# Binding beside Arg20 of an SRPBCC domain

An arginine projects from a β-strand of the target, an SRPBCC domain-containing protein from Chloroflexota, offering a positive tip for salt bridges and a long stem for side chains to rest against.

Target sequence: MTNQTPVGKTKTQGWEIGVRRTFPVSPEQAWAVLMTSPGLDCWLGDGAEPPFKKGDTFITEDGTCGEIRSASEGDLVRMRWQPRGWNFESTLQLRVIPARTGAIISIHHEMLQNQEQREAMRQHWTEVMDKLADLMQSVRR

Starting design, a 91-residue minibinder: GLTRLERRLLRKFRRLIARGSEAAYDHIQVILLRQAGRLSKAQIRSLARRARQLLREHFPNSDYDFEFDQEALEAARAAGDYYDFDDDDFQ

Computed backbone of the complex, before any changes:
């Protein structure tokens, strides 16, 4: 029996989506890929400059703007995330989690406005994960 | 009864879940990994079961089943290392 609340809708009336993938690299290698080009460009874009700290702001070349809400080196970054053309702010969280066979990269996206947008972001982050997988192959070797 | 460490961890899990985001699942998994060296195998299983129950109650419509990686948790426990997790990330 389905609940009255659709999948991905939160108690706060925002929509959220999580995309996770396990990569056969160490957590340290995964973090390094995420925080340097070209990996950083894949998920965030040109113009942001890690290492991130709380309060840092950025605008990427393609017009995504944001502000770092929290950062823990090797662990997570959580930020306001607003690509060009959006009239609202979302929250993006990227985290590296140790796994038995390597490292999980987890992307969690919150404060989306509706189910259609949630599904578009699921597809977007899945494509990002595919690109990161290609980069991880060159590091793992 | 629950030990002082177990009660502290469950309070932390409840606080994370109360923020209303499924991101709590990731945070709880990382916390369990980082604390595993201070816990017995039975304590890890109990905490994971309790955390899963809380997550399923709070997010009944989630895509996640909220299972925790028991093999990773056992590997972390056997390694014996730990460090605290900063939960300010949810401010």
């Amino acid at each position: 029996m389905t609940n009255q609340t659709p999948v991905g809708k939160t108690k706060t009336q925002g929509w959220e989506i999580g995309v996770r993938r396990t990569f056969p690299v160490s957590p340290e290698q995964a973090w390094a890929v995420l925080m340097t080009s070209p990996g950083l460009d894949c998920w965030l874009g040109d113009g942001a400059e890690p290492p991130f700290k709380k309060g840092d702001t950025f605008i990427t070349e393609d017009g995504t703007c944001g502000e770092i809400r929290s950062a823990s080196e090797g662990d997570l970054v959580r930020m306001r995330w607003q690509p060009r053309g959006w009239n609202f702010e979302s929250t993006l969280q990227l985290r590296v989690i140790p796994a038995r066979t390597g490292a999980i990269i987890s992307i969690h996206h919150e404060m989306l406005q509706n189910q259609e947008q949630r599904e578009a972001m699921r597809q977007h982050w899945t494509e990002v994960m595919d690109k990161l997988a290609d980069l991880m192959q060159s590091v793992r070797r | 009864g629950l030990t002082r460490l177990e009660r502290r961890l469950l309070r932390k899990f409840r606080r994370l879940i109360a923020r209303g985001s499924e991101a709590a699942y990731d945070h709880i998994q990382v916390i369990l990994l980082r604390q595993a060296g201070r816990l017995s195998k039975a304590q890890i299983r109990s905490l994971a079961r309790r955390a899963r129950q809380l997550l399923r109650e709070h997010f009944p419509n989630s895509d996640y089943d909220f299972e925790f990686d028991q093999e990773a948790l056992e590997a972390a426990r056997a390694a014996g290392d730990y460090y605290d997790f900063d939960d300010d990330d949810f401010q």

That arginine is the target's Arg20, and neighbouring strands supply Glu16, Arg95, Ile97, Ser106 and His108. The binder covers this sheet with its second helix and nearby loops. Each step swaps one or two binder residues in the current lead, initially the starting design. All structures and effects here are computed, and none has been confirmed by experiment.

## Step 1: E22Q

The binder's Glu22, in helix 2, lies against the target's Glu16 and makes a backbone hydrogen bond to it, despite their like charges. What does a neutral amide do here?

The predicted effect is negative. Gln22 keeps those contacts and adds a hydrogen bond to Glu16, while binder Arg19 bonds to target Thr12. These apparent gains leave the decline unexplained.

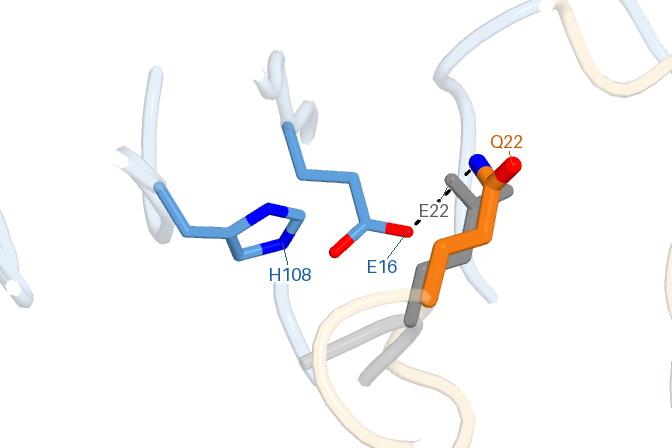
E22Q beside Glu16 and His108, with the old side chain gray, the new one orange and target residues blue. The close-ups each come from a single predicted structure, whose polar contacts are dashed; the discussion ignores those that don't recur across predictions.

## Step 2: V30Y

Further along helix 2, Val30 nestles against the target's Arg95 and Ile97. How does tyrosine fare there?

It has a strongly negative predicted effect. The binder can no longer be placed reliably, probably because the ring overfills a space suited to valine.

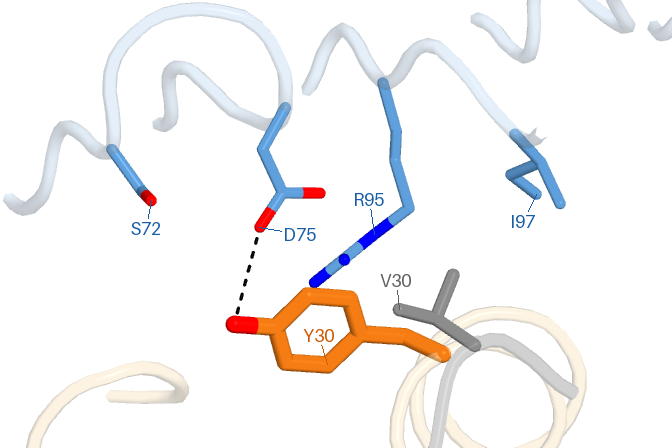
V30Y with the target's Ser72, Asp75, Arg95 and Ile97.

## Step 3: E22Q and D26E

Binder Asp26 forms a salt bridge with the target's Arg20, touches Ile97 and hydrogen-bonds to Ser106. What if it lengthens while Glu22, facing target Glu16, again becomes glutamine?

Together the swaps are predicted to have a negative effect. Glu26 retains the same partners, Gln22 behaves as before, and binder Tyr64 bonds to target His108. Since E22Q is unfavorable alone, the longer acid is not necessarily at fault.

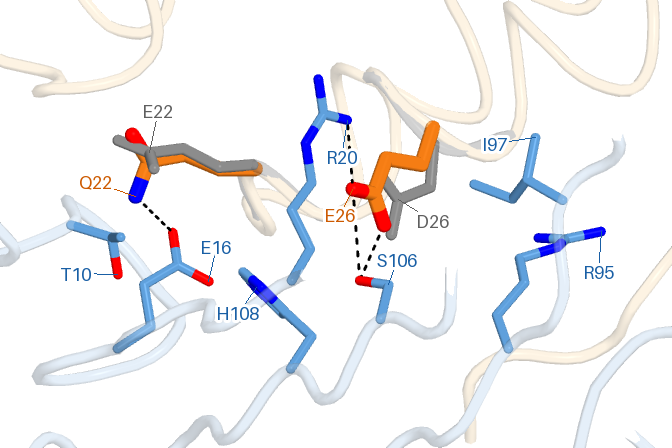
D26E and E22Q among target residues including Glu16, Arg20, Ile97 and Ser106.

## Step 4: D69S

Asp69, in a binder loop, only grazes the target's Ala99 and Arg100. What follows from making it serine?

The predicted effect is sharply negative, and the binding mode becomes uncertain. Such light contact hardly explains this, though the aspartate may shape its loop or complement Arg100's charge.

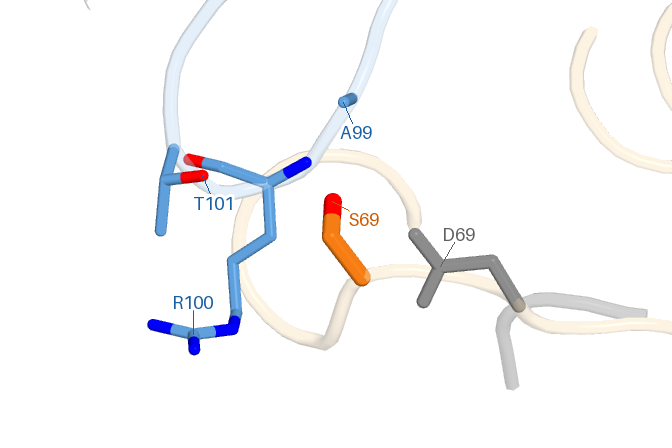
D69S, overlaid on the earlier pose, near the target's Ala99, Arg100 and Thr101.

## Step 5: E22D and R34M

The binder's Glu22 meets target Glu16, and its Arg34, also in helix 2, pairs with target Asp75. What comes of shortening the first and neutralizing the second?

A large negative effect is predicted, with no dependable placement. Methionine cannot form the salt bridge, and aspartate has less reach, so either could contribute.

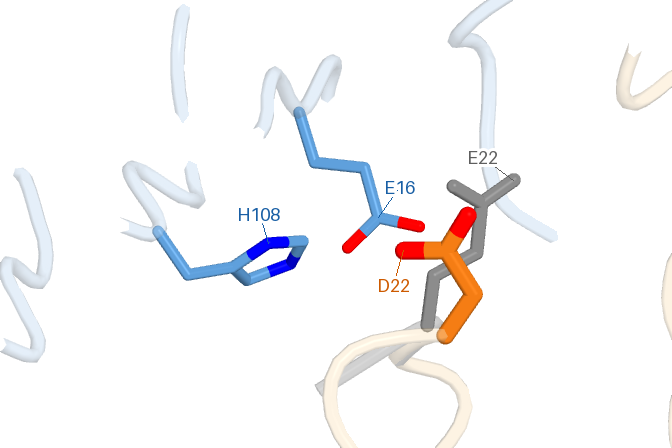
E22D, overlaid on the earlier pose, beside the target's Glu16 and His108.

## Step 6: D89N

In the binder's tail, Asp89 makes a backbone hydrogen bond to the target's Ser70, touches Leu76 and sits near the like-charged Asp75. What does asparagine change?

The predicted effect is essentially neutral, and the current lead stays. Asn89 has no lasting partner, which suggests those tail contacts matter little. Binder Arg19 bonds to target Thr12, while binder Arg34 nears the like-charged target Arg95.

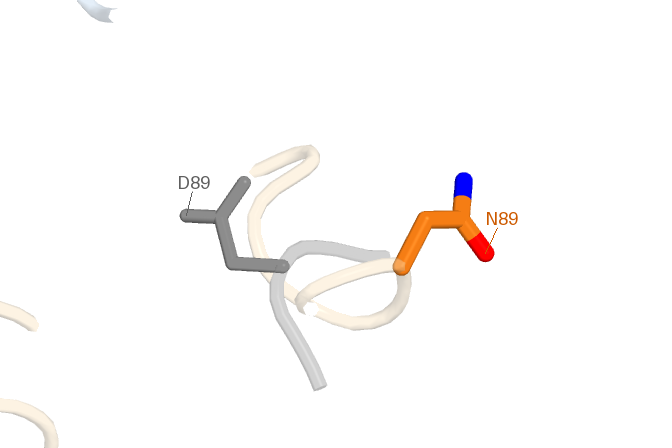
D89N, with the old binder overlaid on the new pose and no target residue close enough to draw.

## Step 7: L33M

Leu33, in helix 2, leans on the target's Pro98. How does flexible methionine compare?

Its predicted effect is negative. Met33 still reaches Pro98, but binder Asp63 loses its salt bridge to target Arg118, hinting at a shift felt across the interface.

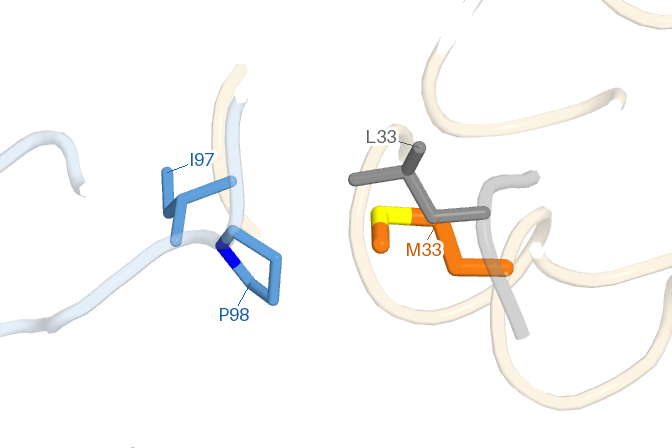
L33M next to the target's Ile97 and Pro98.

## Step 8: E22R and R34Q

Binder Glu22 faces the target's Glu16, and binder Arg34 bridges to its Asp75. What happens when one turns positive and the other neutral?

The prediction is a heavily negative effect, with no trustworthy pose. Arginine might be expected to attract Glu16, but its bulk, or the missing Asp75 bridge, could outweigh that.

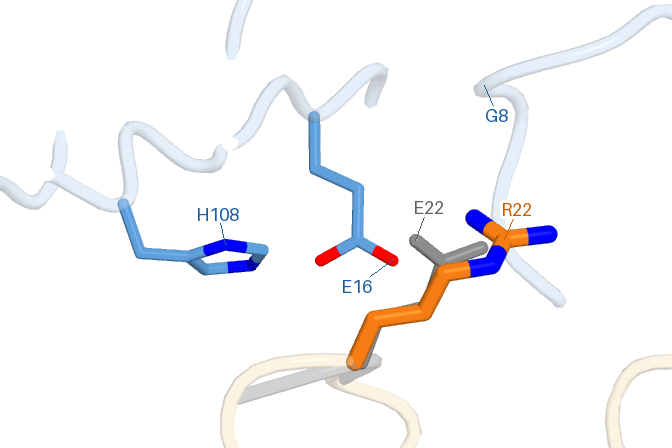
E22R, overlaid on the earlier pose, with the target's Gly8, Glu16 and His108.

## Step 9: Q29E and F85I

Gln29, in helix 2, just brushes the target's Ile97, while Phe85, in the binder's tail, has no regular partner. How do glutamate and isoleucine perform?

The predicted effect is positive, and both swaps enter the current lead. Glu29 forms a salt bridge with target Arg20 and settles against Ile97, while Ile85 stays unengaged. Another acid at Arg20 is the likelier cause, although neither swap is tested alone.

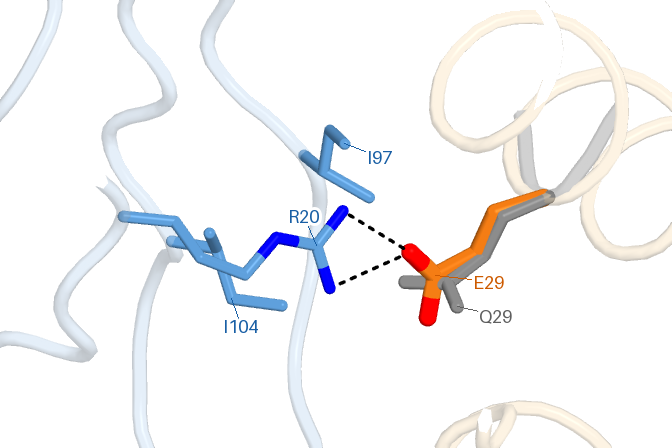
Q29E with the target's Arg20, Ile97 and Ile104.

## Step 10: D26L

Binder Asp26 now hydrogen-bonds to the target's His108 as well as Ser106, while still engaging Arg20 and Ile97. What does the similarly shaped leucine do?

Its effect is predicted to be severely negative, leaving the pose unresolved. Leucine could suit Ile97, but it probably covers polar target groups without satisfying them.

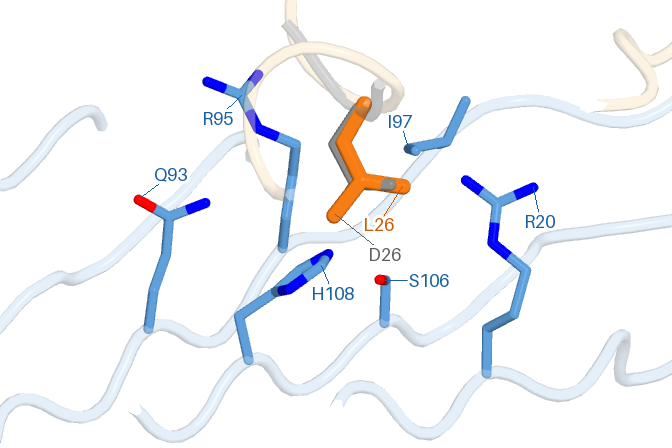
D26L, overlaid on the earlier pose, among target residues including Arg20, Ile97, Ser106 and His108.

## Step 11: R4P and S40T

Neither Arg4, early in the binder's first helix, nor Ser40, in a loop, consistently touches the target. What do proline and threonine bring?

They bring a positive predicted effect and join the current lead. Neither engages the target, so contacts offer no explanation. Proline may steady the start of the helix, but the credit cannot be divided.

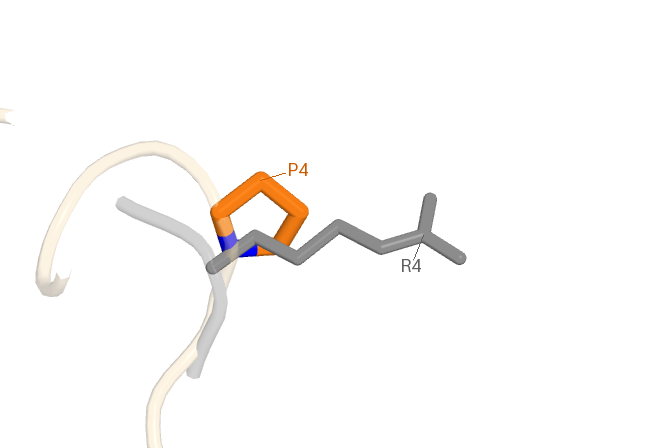
R4P, with no target residue close enough to draw.

## Step 12: Y83D

Tyr83, in the binder's tail, makes no lasting contact with the target. What results from an aspartate?

The predicted effect is positive, so this becomes the current lead. Asp83 is also unengaged, but other contacts rearrange. Binder Tyr64 trades a hydrogen bond to the target's Gly18 backbone for bonds to Arg20 and Ser106. Binder Asp63 replaces Asn61 against target Val7, and binder Tyr25 leaves Arg20. The benefit seems indirect, perhaps through better seating of the Tyr64 loop.

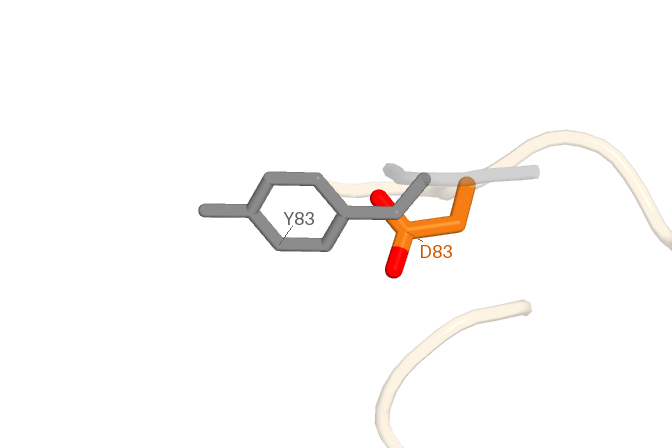
Y83D, with no target residue within drawing range.

## Step 13: E22A and A23F

Early in helix 2, Glu22 rests on the target's Glu16 and Ala23 on its His108. What if the first shrinks and the second grows?

A strongly negative effect is predicted. Ala22 keeps only its backbone bond, and Phe23 spreads over target Arg78, His108 and Glu110. Binder Tyr64 loses its hydrogen bonds to target Arg20 and Ser106, suggesting that the pair disturbs the central polar network.

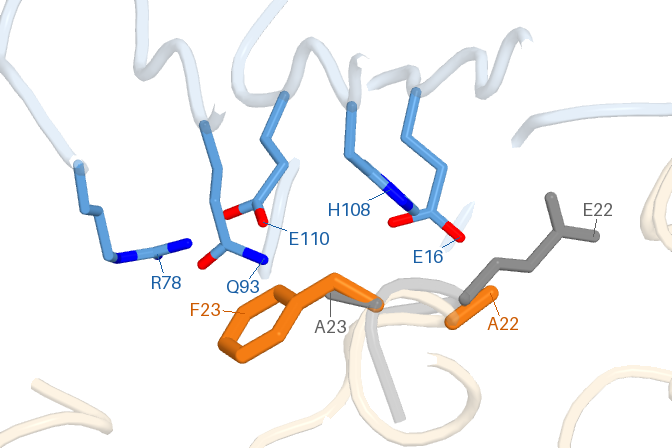
A23F and E22A with the target's Glu16, Arg78, Gln93, His108 and Glu110.

## Step 14: E22D and R34P

Binder Glu22 adjoins target Glu16, while binder Arg34 pairs with target Asp75 near the like-charged Arg95. How do aspartate and proline fare?

The predicted effect is deeply negative, and the docking is unreliable. Proline removes the salt bridge and may kink helix 2, but E22D could share the blame, as in step 5.

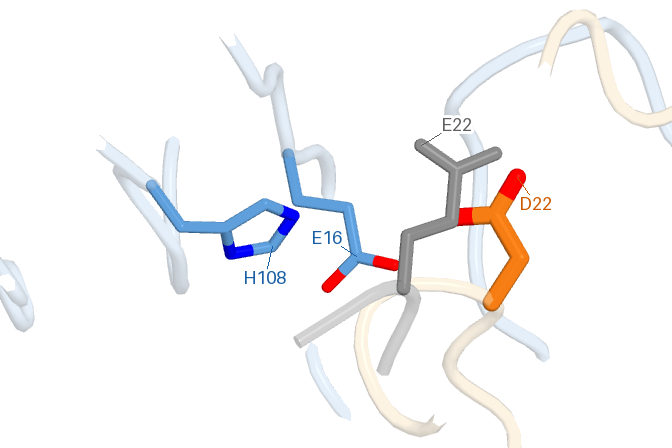
E22D beside the target's Glu16 and His108.

## Step 15: E29A and D65G

Binder Glu29 engages the target's Arg20 and Ile97, and the loop residue Asp65 skims Arg20. What happens when both are trimmed?

The pair has a large negative predicted effect. Gly65 makes a backbone hydrogen bond to Arg20, but Ala29 loses its partners and binder Phe66 slips off that arginine. This fits a need for acid near Arg20, though glycine may also loosen the loop.

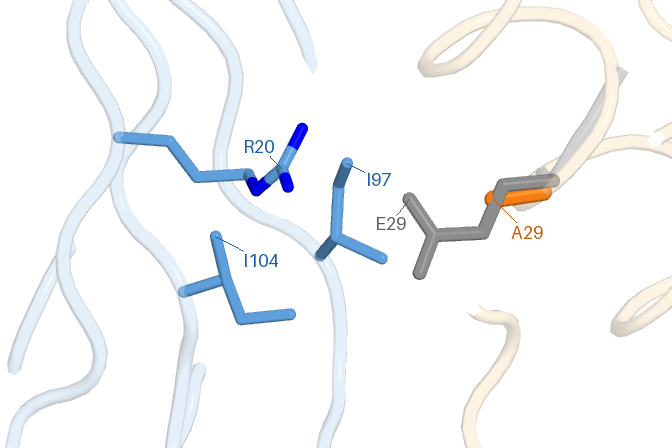
E29A with the target's Arg20, Ile97 and Ile104.

## Step 16: F66L

In the same binder loop, Phe66 lies against the target's Arg20. What does leucine do in its place?

The predicted effect is steeply negative, and no convincing pose emerges. An aromatic face can interact with arginine's positive charge, so hydrophobicity alone is probably insufficient.

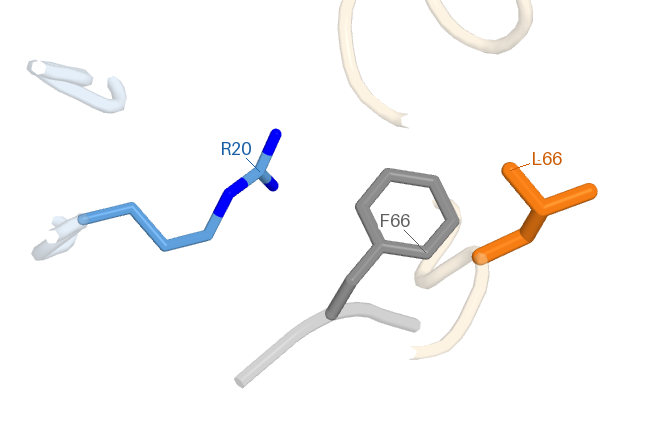
F66L, overlaid on the earlier pose, beside the target's Arg20.

## Step 17: D65P and D81V

Binder Asp65 lightly touches target Arg20, and Asp81, in the tail, has no stable partner. What comes of proline and valine?

Their predicted effect is strongly negative. Pro65 rests on Arg20 and binder Glu67 bridges to it, while Val81 remains unengaged. However, the binder's Ser21, Glu29 and Asp63 release the target's Glu16, Ile97 and Val7, respectively. A reshaped loop or the lost negative charge could be responsible.

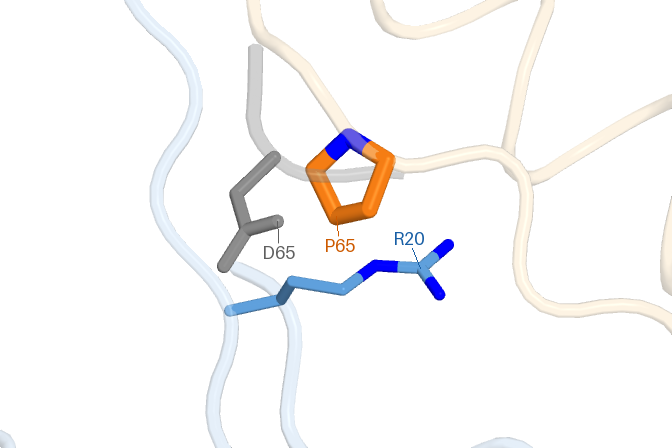
D65P next to the target's Arg20.

## Step 18: E22V and V30I

Binder Glu22 contacts the target's Glu16, and binder Val30 its Arg95 and Ile97. How do valine and isoleucine compare?

The effect is predicted to be very negative. Val22 touches target Glu16 and His108 but lacks the backbone bond, while Ile30 keeps valine's partners. Hydrogen bonds from binder Ser21 to Glu16 and binder Asp26 to His108 disappear. Either swap may nudge helix 2 out of place.

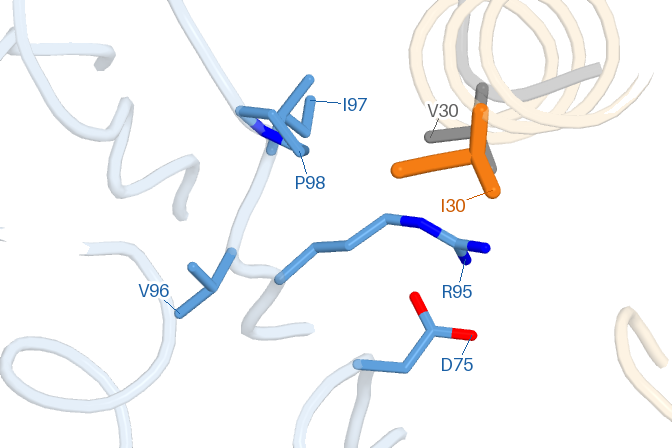
V30I among target residues including Arg95, Ile97 and Pro98.

## Step 19: Y64D

The binder's Tyr64 covers the target's Gly18, Arg20 and His108 and hydrogen-bonds to Arg20, Ser106 and His108. What does an acid do at this loop position?

A large negative effect is predicted. Asp64 holds no target residue, and its neighbours Asp63 and Phe66 let go of target Val7 and Arg20. Charge apparently cannot replace tyrosine's reach and flat surface.

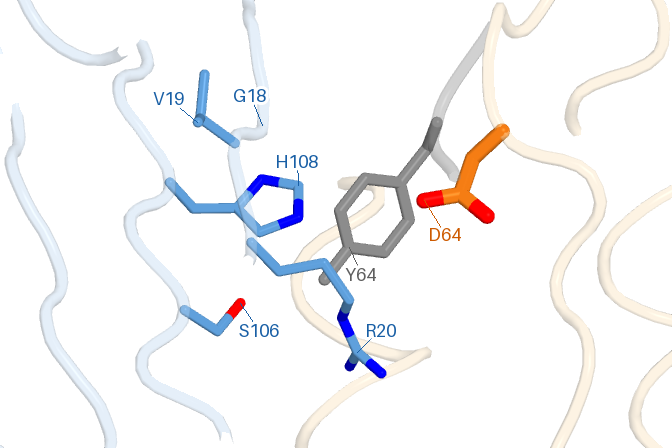
Y64D with the target's Gly18, Val19, Arg20, Ser106 and His108.

## What this target wants

The best design comes from step 12 and carries R4P, Q29E, S40T, Y83D and F85I. Its predicted improvement over the start is large, and its interface is modelled with confidence.

Final design: GLTPLERRLLRKFRRLIARGSEAAYDHIEVILLRQAGRLTKAQIRSLARRARQLLREHFPNSDYDFEFDQEALEAARAAGDYDDIDDDDFQ

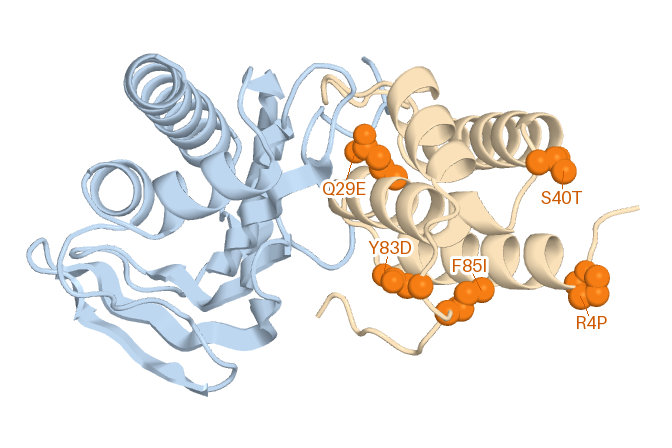
The final complex, with the target pale blue, the binder pale orange and side chains differing from the start as orange spheres.

The predictions favor surrounding the target's Arg20 with acids at binder positions 26 and 29 and aromatics at 64 and 66. Asp26 and Tyr64 also satisfy the target's Ser106 and His108. Compact Val30 suits the surface formed by target Arg95 and Ile97.

Around this core, they favor keeping binder Glu22 despite its like-charged neighbour, leucine over methionine at 33, and Asp69 near target Arg100. The binder's small Ala23 and its Arg34, paired with target Asp75, also look worth keeping, though both are changed only alongside position 22.

The predictions argue against a large ring at 30, a hydrophobe at 26, and replacing the aromatics at 64 and 66 with smaller side chains. Positions outside the interface can offer modelled gains, whereas a new contact may count for little if it unsettles the existing ones.